Side-chain swaps in a minibinder against a bacterial DUF3806 domain-containing protein

Target sequence: MEQRVEAPNDEDLARIERQREWVRGHFEPASQPLYEEYDQKLRLLDAILQNGWIEPSETWKLQSLGITLGDAFVQRCGFEWVSVEDEYGRDPALRLPGTTIILYPLTMISKRVERGESVDVYSLIDGVAQKADELRASLQQPT

Starting binder sequence: SSEEEEDLATEVSVDGSNREEYRLYMLSAAEDEAAEKKAKAELEAIKKAAEEGGSLSSQIAFPPQ

The two are predicted to dock like this:
């Protein structure tokens, strides 16, 4: 089965929104509009991680943080949400428009936390953004 | 470092070769549904406790202990 990368359908968007809403809900109600700001997404993620509120076994919660990290990549790097479907299933991902560059944000935090690592979301997004820029540049160089 | 390079290769690519490894970290649909229900209930409990405890001066609600 070939991999299909396409715009999210309504069900995909609803799944993304439920996890996004769970993260956004950690802002007190008057502060929830802050979620839309890039720096506030990172501040919220950092607060949740540094205060140890999520056990490493709570994969759904950790992957919900990945949704918010993905929202930050949209703002920082110009990625767009897409759905990837193949023999392994159907999952949300980020694609850099006009390229084949695919980024899987949902597992970036969970993979590290499940290994027992501390996560600095500021360093993480910087490192991934730098790698994405390198790949973009390499696709623009003729061989 | 080589660990960082391995993580990045799994997390971003130009050819989709990281798809299978990424999928190993994902929950099944049944696990997702159960975990979501539990997480939503826990978040509501956090917000209720913060309200009752008078800790609403913070922009971010604290989880129950």
């Amino acid at each position: 089965m070939e991999q299909r990368v396409e715009a999210p359908n309504d069900e995909d968007l609803a799944r993304i929104e439920r996890q996004r809403e769970w993260v956004r809900g950690h802002f007190e109600p008057a502060s929830q509009p802050l979620y839309e700001e890039y720096d506030q997404k990172l501040r919220l993620l950092d607060a949740i991680l540094q205060n140890g509120w999520i056990e490493p076994s709570e994969t759904w919660k950790l992957q919900s943080l990945g949704i918010t990290l993905g929202d930050a990549f949209v703002q920082r790097c110009g990625f767009e949400w897409v759905s990837v479907e193949d023999e392994y299933g159907r999952d949300p991902a980020l694609r850099l428009p006009g390229t084949t560059i695919i980024l899987y944000p949902l597992t970036m935090i969970s993979k590290r936390v499940e290994r027992g690592e501390s996560v600095d979301v500021y360093s993480l997004i910087d490192g991934v953004a730098q790698k994405a820029d390198e790949l973009r540049a390499s696709l623009q160089q003729p061989t | 470092s080589s660990e960082e390079e391995e993580d990045l290769a799994t997390e971003v690519s130009v050819d989709g070769s990281n798809r299978e490894e990424y999928r190993l970290y994902m929950l099944s649909a049944a696990e997702d549904e159960a975990a979501e229900k539990k997480a939503k209930a826990e978040l509501e409990a956090i917000k209720k406790a913060a309200e009752e405890g008078g800790s609403l001066s913070s922009q971010i609600a604290f989880p129950p202990q």

The site is long. The 65-residue binder sets its first helix against the target's Lys111, Arg112 and Arg115, a short strand beside Ile102, and its second helix near Tyr88 and Asp91. Its third helix crosses the target's Trp22 and Trp60, and its tail reaches His26 and Trp53. Every structure and outcome here is computed, and none is measured in a lab.

What happens when the first design changes binder alanine 39 to leucine, in the third helix?

Prediction: The swap is very damaging. Ala39 nestles against the target's Trp22, Trp60 and Lys61, with a backbone hydrogen bond to Trp22. The leucine design cannot be placed reliably, so crowding by the larger side chain is only an inference. Alanine stays.

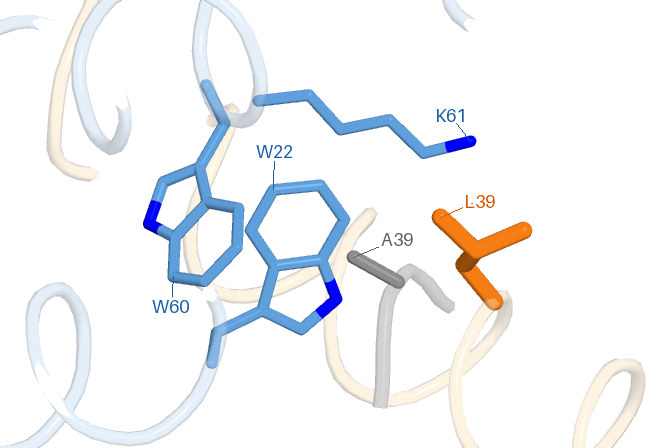
Alanine 39 to leucine is overlaid on the earlier pose, with the old side chain gray, the new one orange, and target Trp22, Trp60 and Lys61 blue. In every panel, a dashed line is a polar contact in that particular model; some don't hold up in repeat predictions, and the text doesn't count them.

What about glutamate 42 to leucine, one turn along?

Prediction: This design is expected to bind far worse. Glu42 forms a salt bridge with the target's Lys61, despite lying near the like-charged Glu58. Leucine cannot form that bridge, which may matter, though no dependable bound arrangement emerges to inspect. Glutamate stays.

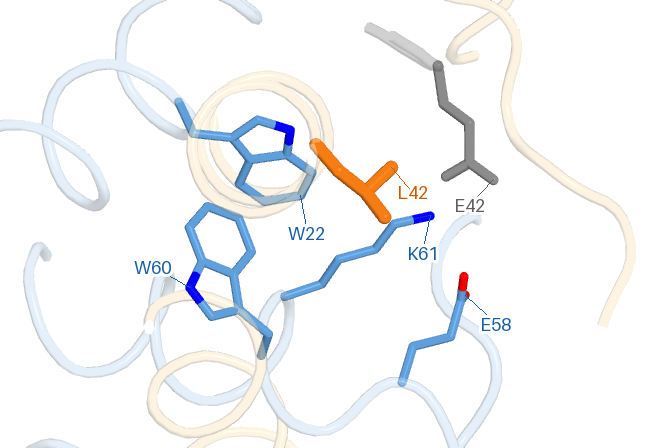
Glutamate 42 to leucine is overlaid on the earlier pose beside target Trp22, Glu58, Trp60 and Lys61.

How does leucine 27 to tyrosine fare, in the loop after the second helix?

Prediction: It is tolerated, with no clear change, and is not kept. Leu27 rests on the target's Thr59 and Trp60. Tyrosine loses Trp60 but adds a hydrogen bond to Thr59, plausibly an even trade.

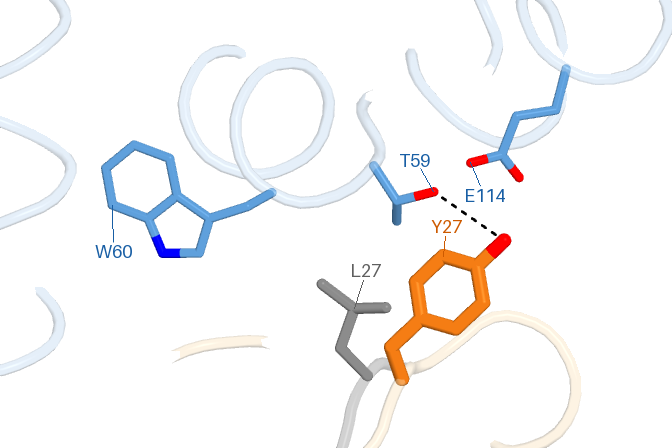
Leucine 27 to tyrosine is shown with target Thr59, Trp60 and Glu114.

What follows from changing glutamate 36 to arginine, in the third helix?

Prediction: Modelled binding is worse, so glutamate stays. Both side chains touch the target's Arg18 and Trp60, but a salt bridge with Arg18 becomes a meeting of two positive charges, the likely cost.

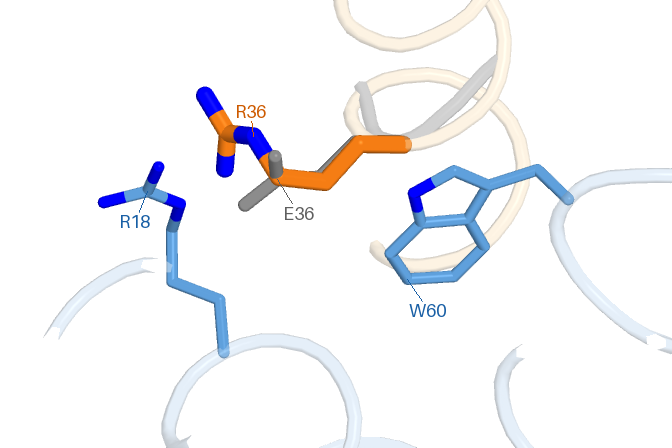
Glutamate 36 to arginine is shown with target Arg18 and Trp60.

How does alanine 39 to methionine compare with the parent sequence?

Prediction: The swap is severely damaging and is dropped. Methionine is flexible, but may still fit poorly where alanine meets the target's two tryptophans. There is no trustworthy model of the complex to confirm this.

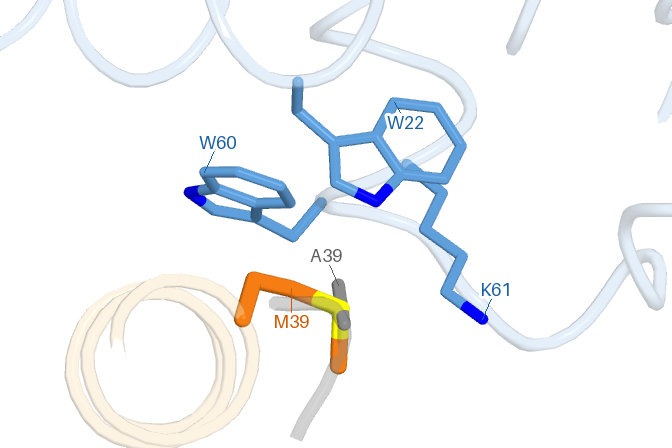
Alanine 39 to methionine is shown with target Trp22, Trp60 and Lys61.

And alanine 39 to tyrosine?

Prediction: The design is computed to bind worse. Tyr39 keeps the backbone hydrogen bond to the target's Trp22 but no longer packs against it, and binder Asp32 loses the target's Trp60. Alanine stays and seems to fit best, although size alone cannot explain why tyrosine costs less than leucine or methionine.

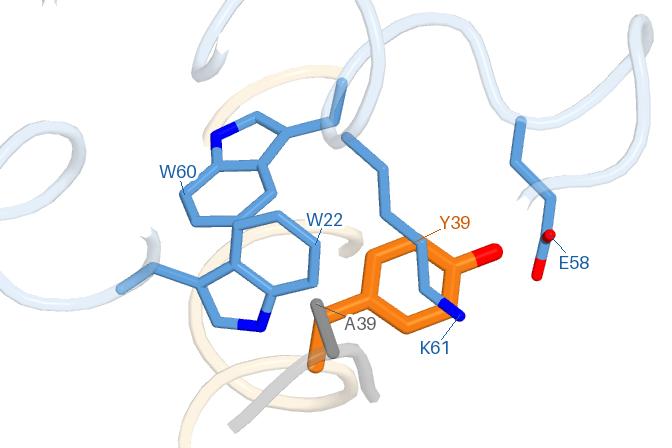
Alanine 39 to tyrosine is shown with target Trp22, Glu58, Trp60 and Lys61.

What does leucine 43 to histidine do, further along this helix?

Prediction: It is damaging, and leucine stays. Leu43 lies against the target's Trp22, Gly25 and His26. The more polar histidine hydrogen-bonds to the Gly25 backbone but loses His26. That bond and new contacts elsewhere apparently fail to replace leucine's nonpolar fit.

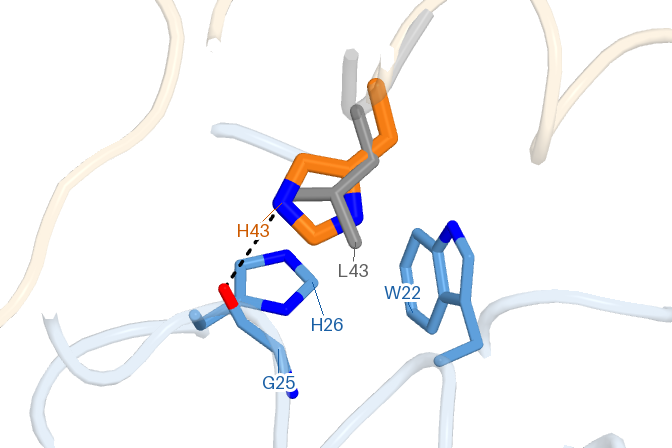
Leucine 43 to histidine is shown with target Trp22, Gly25 and His26.

What is the effect of glutamate 42 to alanine?

Prediction: Expected binding is worse, and the swap is dropped. Alanine only grazes the target's Lys61, while binder Met26 and Asp32 lose the target's Gln63 and Trp60, respectively. Both swaps here remove the charge, suggesting that the Lys61 salt bridge outweighs any repulsion from target Glu58.

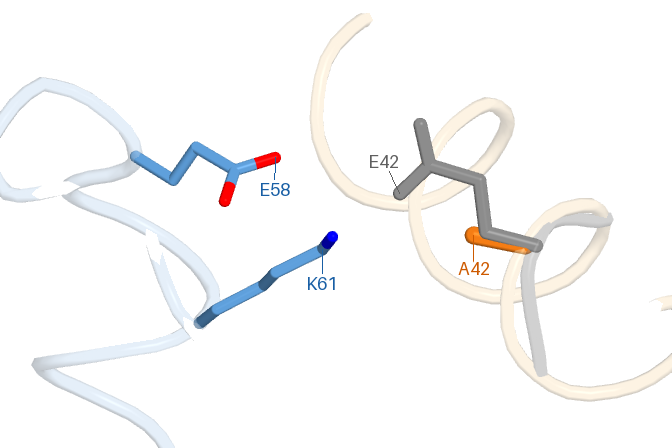
Glutamate 42 to alanine is shown with target Glu58 and Lys61.

How does serine 13 to tryptophan fare in the binder's strand?

Prediction: It is damaging, so serine stays. Backbone pairing with the target's Ile102 survives, and the new ring reaches Tyr104. However, binder Asn18 loses that same tyrosine, and binder Val14 loses its hydrogen bond to target Thr100. The bulky ring may displace its neighbours.

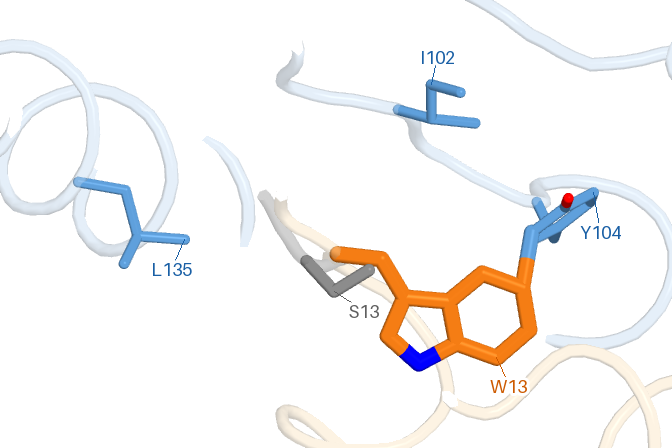
Serine 13 to tryptophan is shown with target Ile102, Tyr104 and Leu135.

What about glutamate 20 to lysine, in the second helix?

Prediction: The swap is tolerated, about level with the parent sequence, and is not adopted. Lysine loses the hydrogen bond to the target's Tyr88 but still leans on that residue, so packing may matter more here than charge.

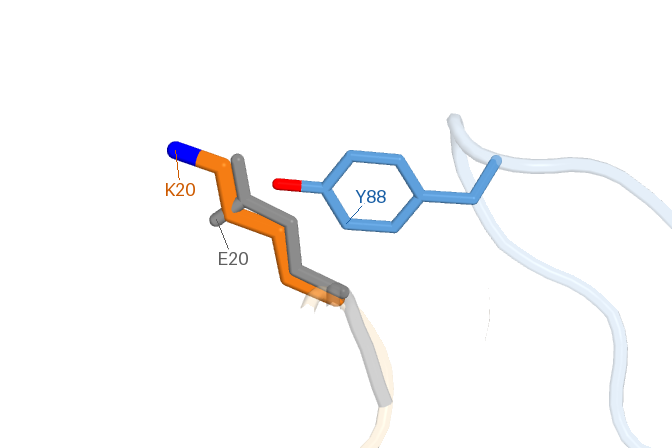
Glutamate 20 to lysine is shown with target Tyr88.

What comes of glutamate 11 to aspartate, at the end of the first helix?

Prediction: It is advantageous, and this design becomes the parent sequence. Asp11 retains the salt bridges to the target's Lys111 and Arg112, the backbone bond to Tyr104 and the contact with Met108, and adds Val128. Binder Val12 also reaches Val128, and binder Asp15 pairs backbones with target Thr100. Some contacts go, including binder Asp7's salt bridge to Lys111. The shorter acid may seat this segment more closely.

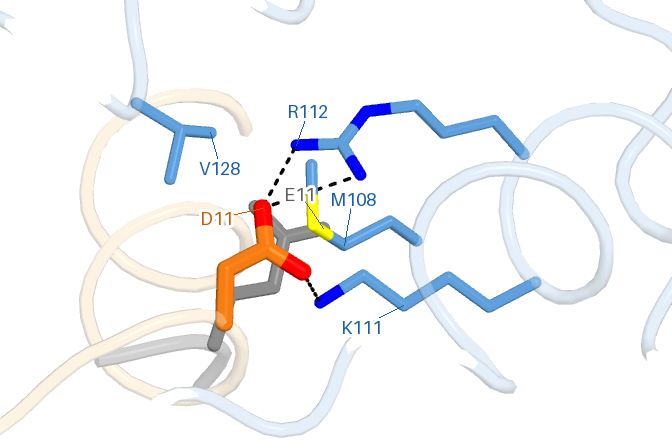
Glutamate 11 to aspartate is shown with target Met108, Lys111, Arg112 and Val128.

With Asp11 in place, what does leucine 43 to isoleucine do?

Prediction: The design is modelled to bind worse, and leucine stays. Isoleucine keeps the target's Trp22 and Gly25 but, like histidine, loses His26. Since it is also nonpolar, leucine's shape appears to count.

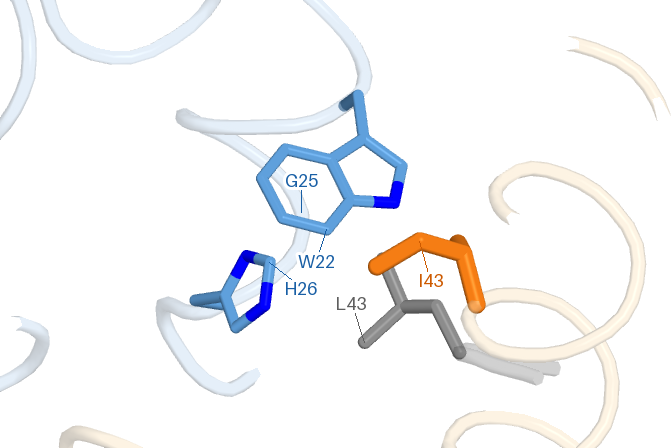
Leucine 43 to isoleucine is shown with target Trp22, Gly25 and His26.

How does alanine 61 to serine fare in the tail?

Prediction: It is tolerated, making little difference, and is not carried forward. The backbone bond to the target's His26 persists, and the hydroxyl adds a hydrogen bond to Glu28, perhaps worth little more than bonding to water.

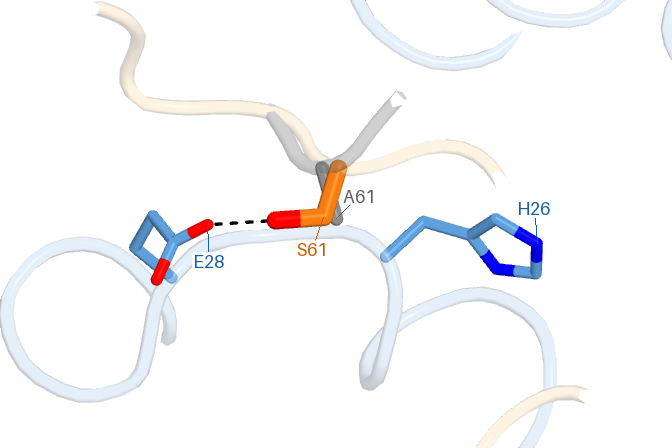
Alanine 61 to serine is shown with target His26 and Glu28.

What follows from lysine 40 to aspartate, in the third helix?

Prediction: The swap is damaging and is dropped. Lys40 sits near the target's positive Arg18, whereas aspartate merely brushes Trp22. Removing a repulsion ought to help, so these contacts do not explain the result. Aspartate's weak tendency to form helices is one possibility.

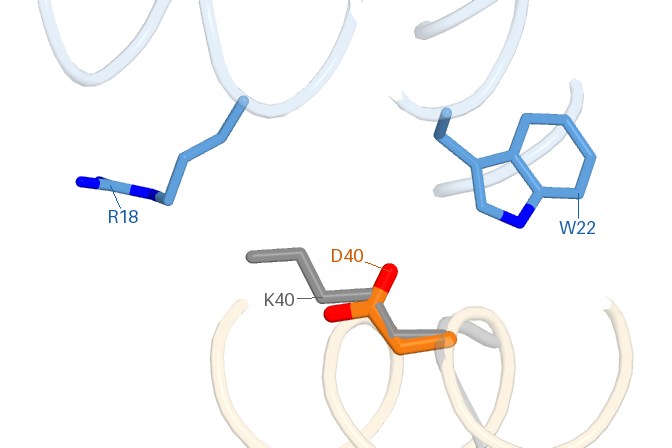
Lysine 40 to aspartate is shown with target Arg18 and Trp22.

What about isoleucine 60 to tyrosine, in the tail?

Prediction: This design is expected to bind better and becomes the parent sequence. Before the swap, Ile60 touches the target's Phe27, Leu44, Ala47 and Trp53. Tyrosine keeps all but Trp53, while binder Phe62 gains target Leu44 and Ile48, and binder Ala61 settles against target His26. The ring may help the whole tail fit this largely nonpolar patch.

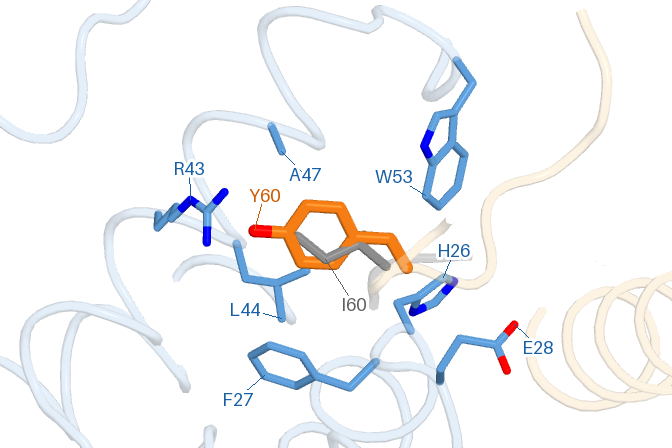
Isoleucine 60 to tyrosine is shown with target residues including Phe27, Leu44, Ala47 and Trp53.

What does tyrosine 22 to glutamate do in the second helix?

Prediction: It is damaging, so tyrosine stays. Binder Tyr22 lies across the target's Asp91, Tyr104 and Thr107. Glutamate keeps Tyr104, hydrogen-bonds to Thr107 and forms a salt bridge with Lys111, but binder Asp7 loses its backbone bond to that lysine. The ring's broad packing seems worth more than the new polar links.

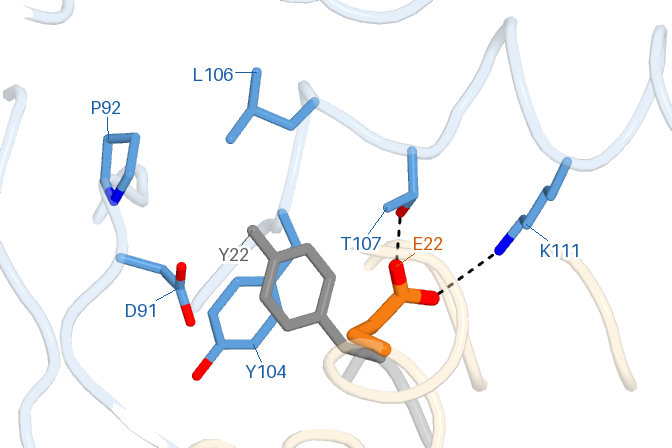
Tyrosine 22 to glutamate is shown with target residues including Asp91, Tyr104, Thr107 and Lys111.

How does glutamate 31 to aspartate fare, early in the third helix?

Prediction: Computed binding is worse, and glutamate stays. Neither residue holds a lasting contact with the target, so nothing local explains this. Far away, binder Asp15 loses its hydrogen bonds to target Thr100 while binder Val14 gains one, hinting at an indirect shift.

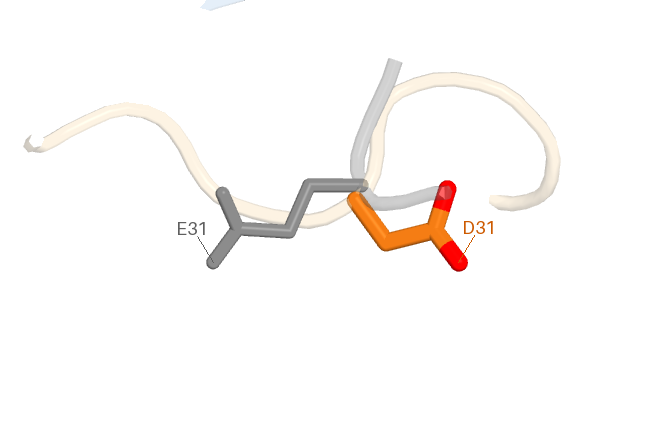
Glutamate 31 to aspartate is shown with no target residue near enough to draw.

What is the effect of glutamine 59 to tyrosine, in the tail?

Prediction: The swap is damaging and is not kept. Tyrosine preserves the backbone bond to the target's Glu28 and the contact with Leu34, and adds Ser31. Target Trp53 loses binder Pro63 but gains binder Ile46. These mixed changes offer no clear cause.

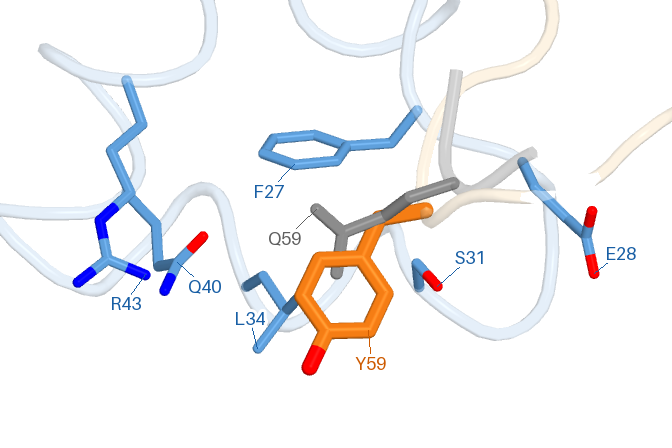
Glutamine 59 to tyrosine is shown with target residues including Glu28, Ser31 and Leu34.

What does leucine 27 to tyrosine do now that the parent sequence carries Asp11 and Tyr60?

Prediction: The design is expected to bind worse, and leucine stays. This time tyrosine gives up both Thr59 and Trp60 on the target and finds no stable partner. Binder Asp15 also loses its bonds to target Thr100. Tolerance of a swap apparently depends on the rest of the sequence.

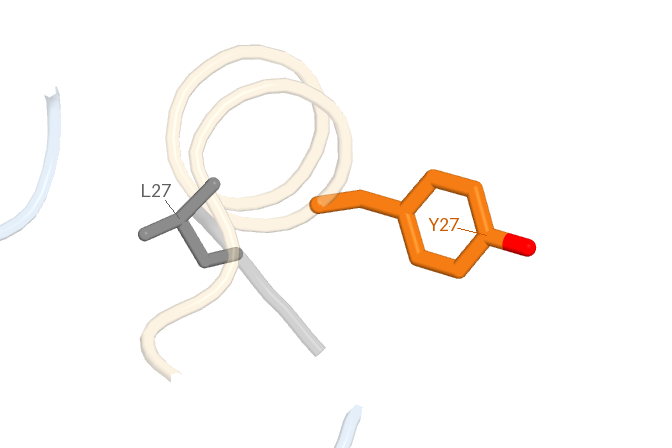
Leucine 27 to tyrosine is shown with the old binder overlaid on the new pose and no target residue near enough to draw.

The best design combines glutamate 11 to aspartate with isoleucine 60 to tyrosine. It is predicted to bind far better than the start, with a confidently modelled interface.

Final binder sequence: SSEEEEDLATDVSVDGSNREEYRLYMLSAAEDEAAEKKAKAELEAIKKAAEEGGSLSSQYAFPPQ

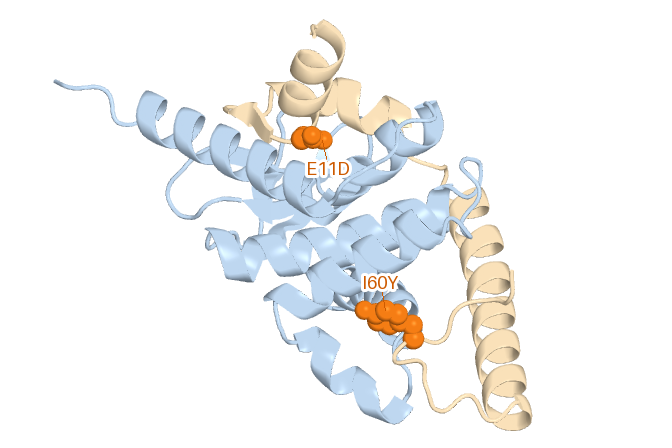
The whole final complex shows the target in pale blue, the binder in pale orange, and the changed side chains, Asp11 and Tyr60, as orange spheres.

Against this target, the predictions favor acids facing basic residues: aspartate at binder position 11 for the target's Lys111 and Arg112, and glutamates at 36 and 42 for its Arg18 and Lys61. Around the target's Trp22 and Trp60, they favor a small alanine at binder position 39 and leucines at 27 and 43. Tyrosine suits binder position 22, against target Tyr104, and position 60, where it joins binder Phe62 on the patch around target Leu44. Binder Val12 and Val14 add nonpolar packing, and Arg19 and Arg23 add salt bridges, though no swap tests them.

The predictions disfavor larger side chains at binder position 39, bulky rings at 13 and 59, loss of the acids at 36 and 42, and aspartate at 31 or 40. Positions 20 and 61 look more forgiving, accepting lysine and serine, respectively, with no clear change.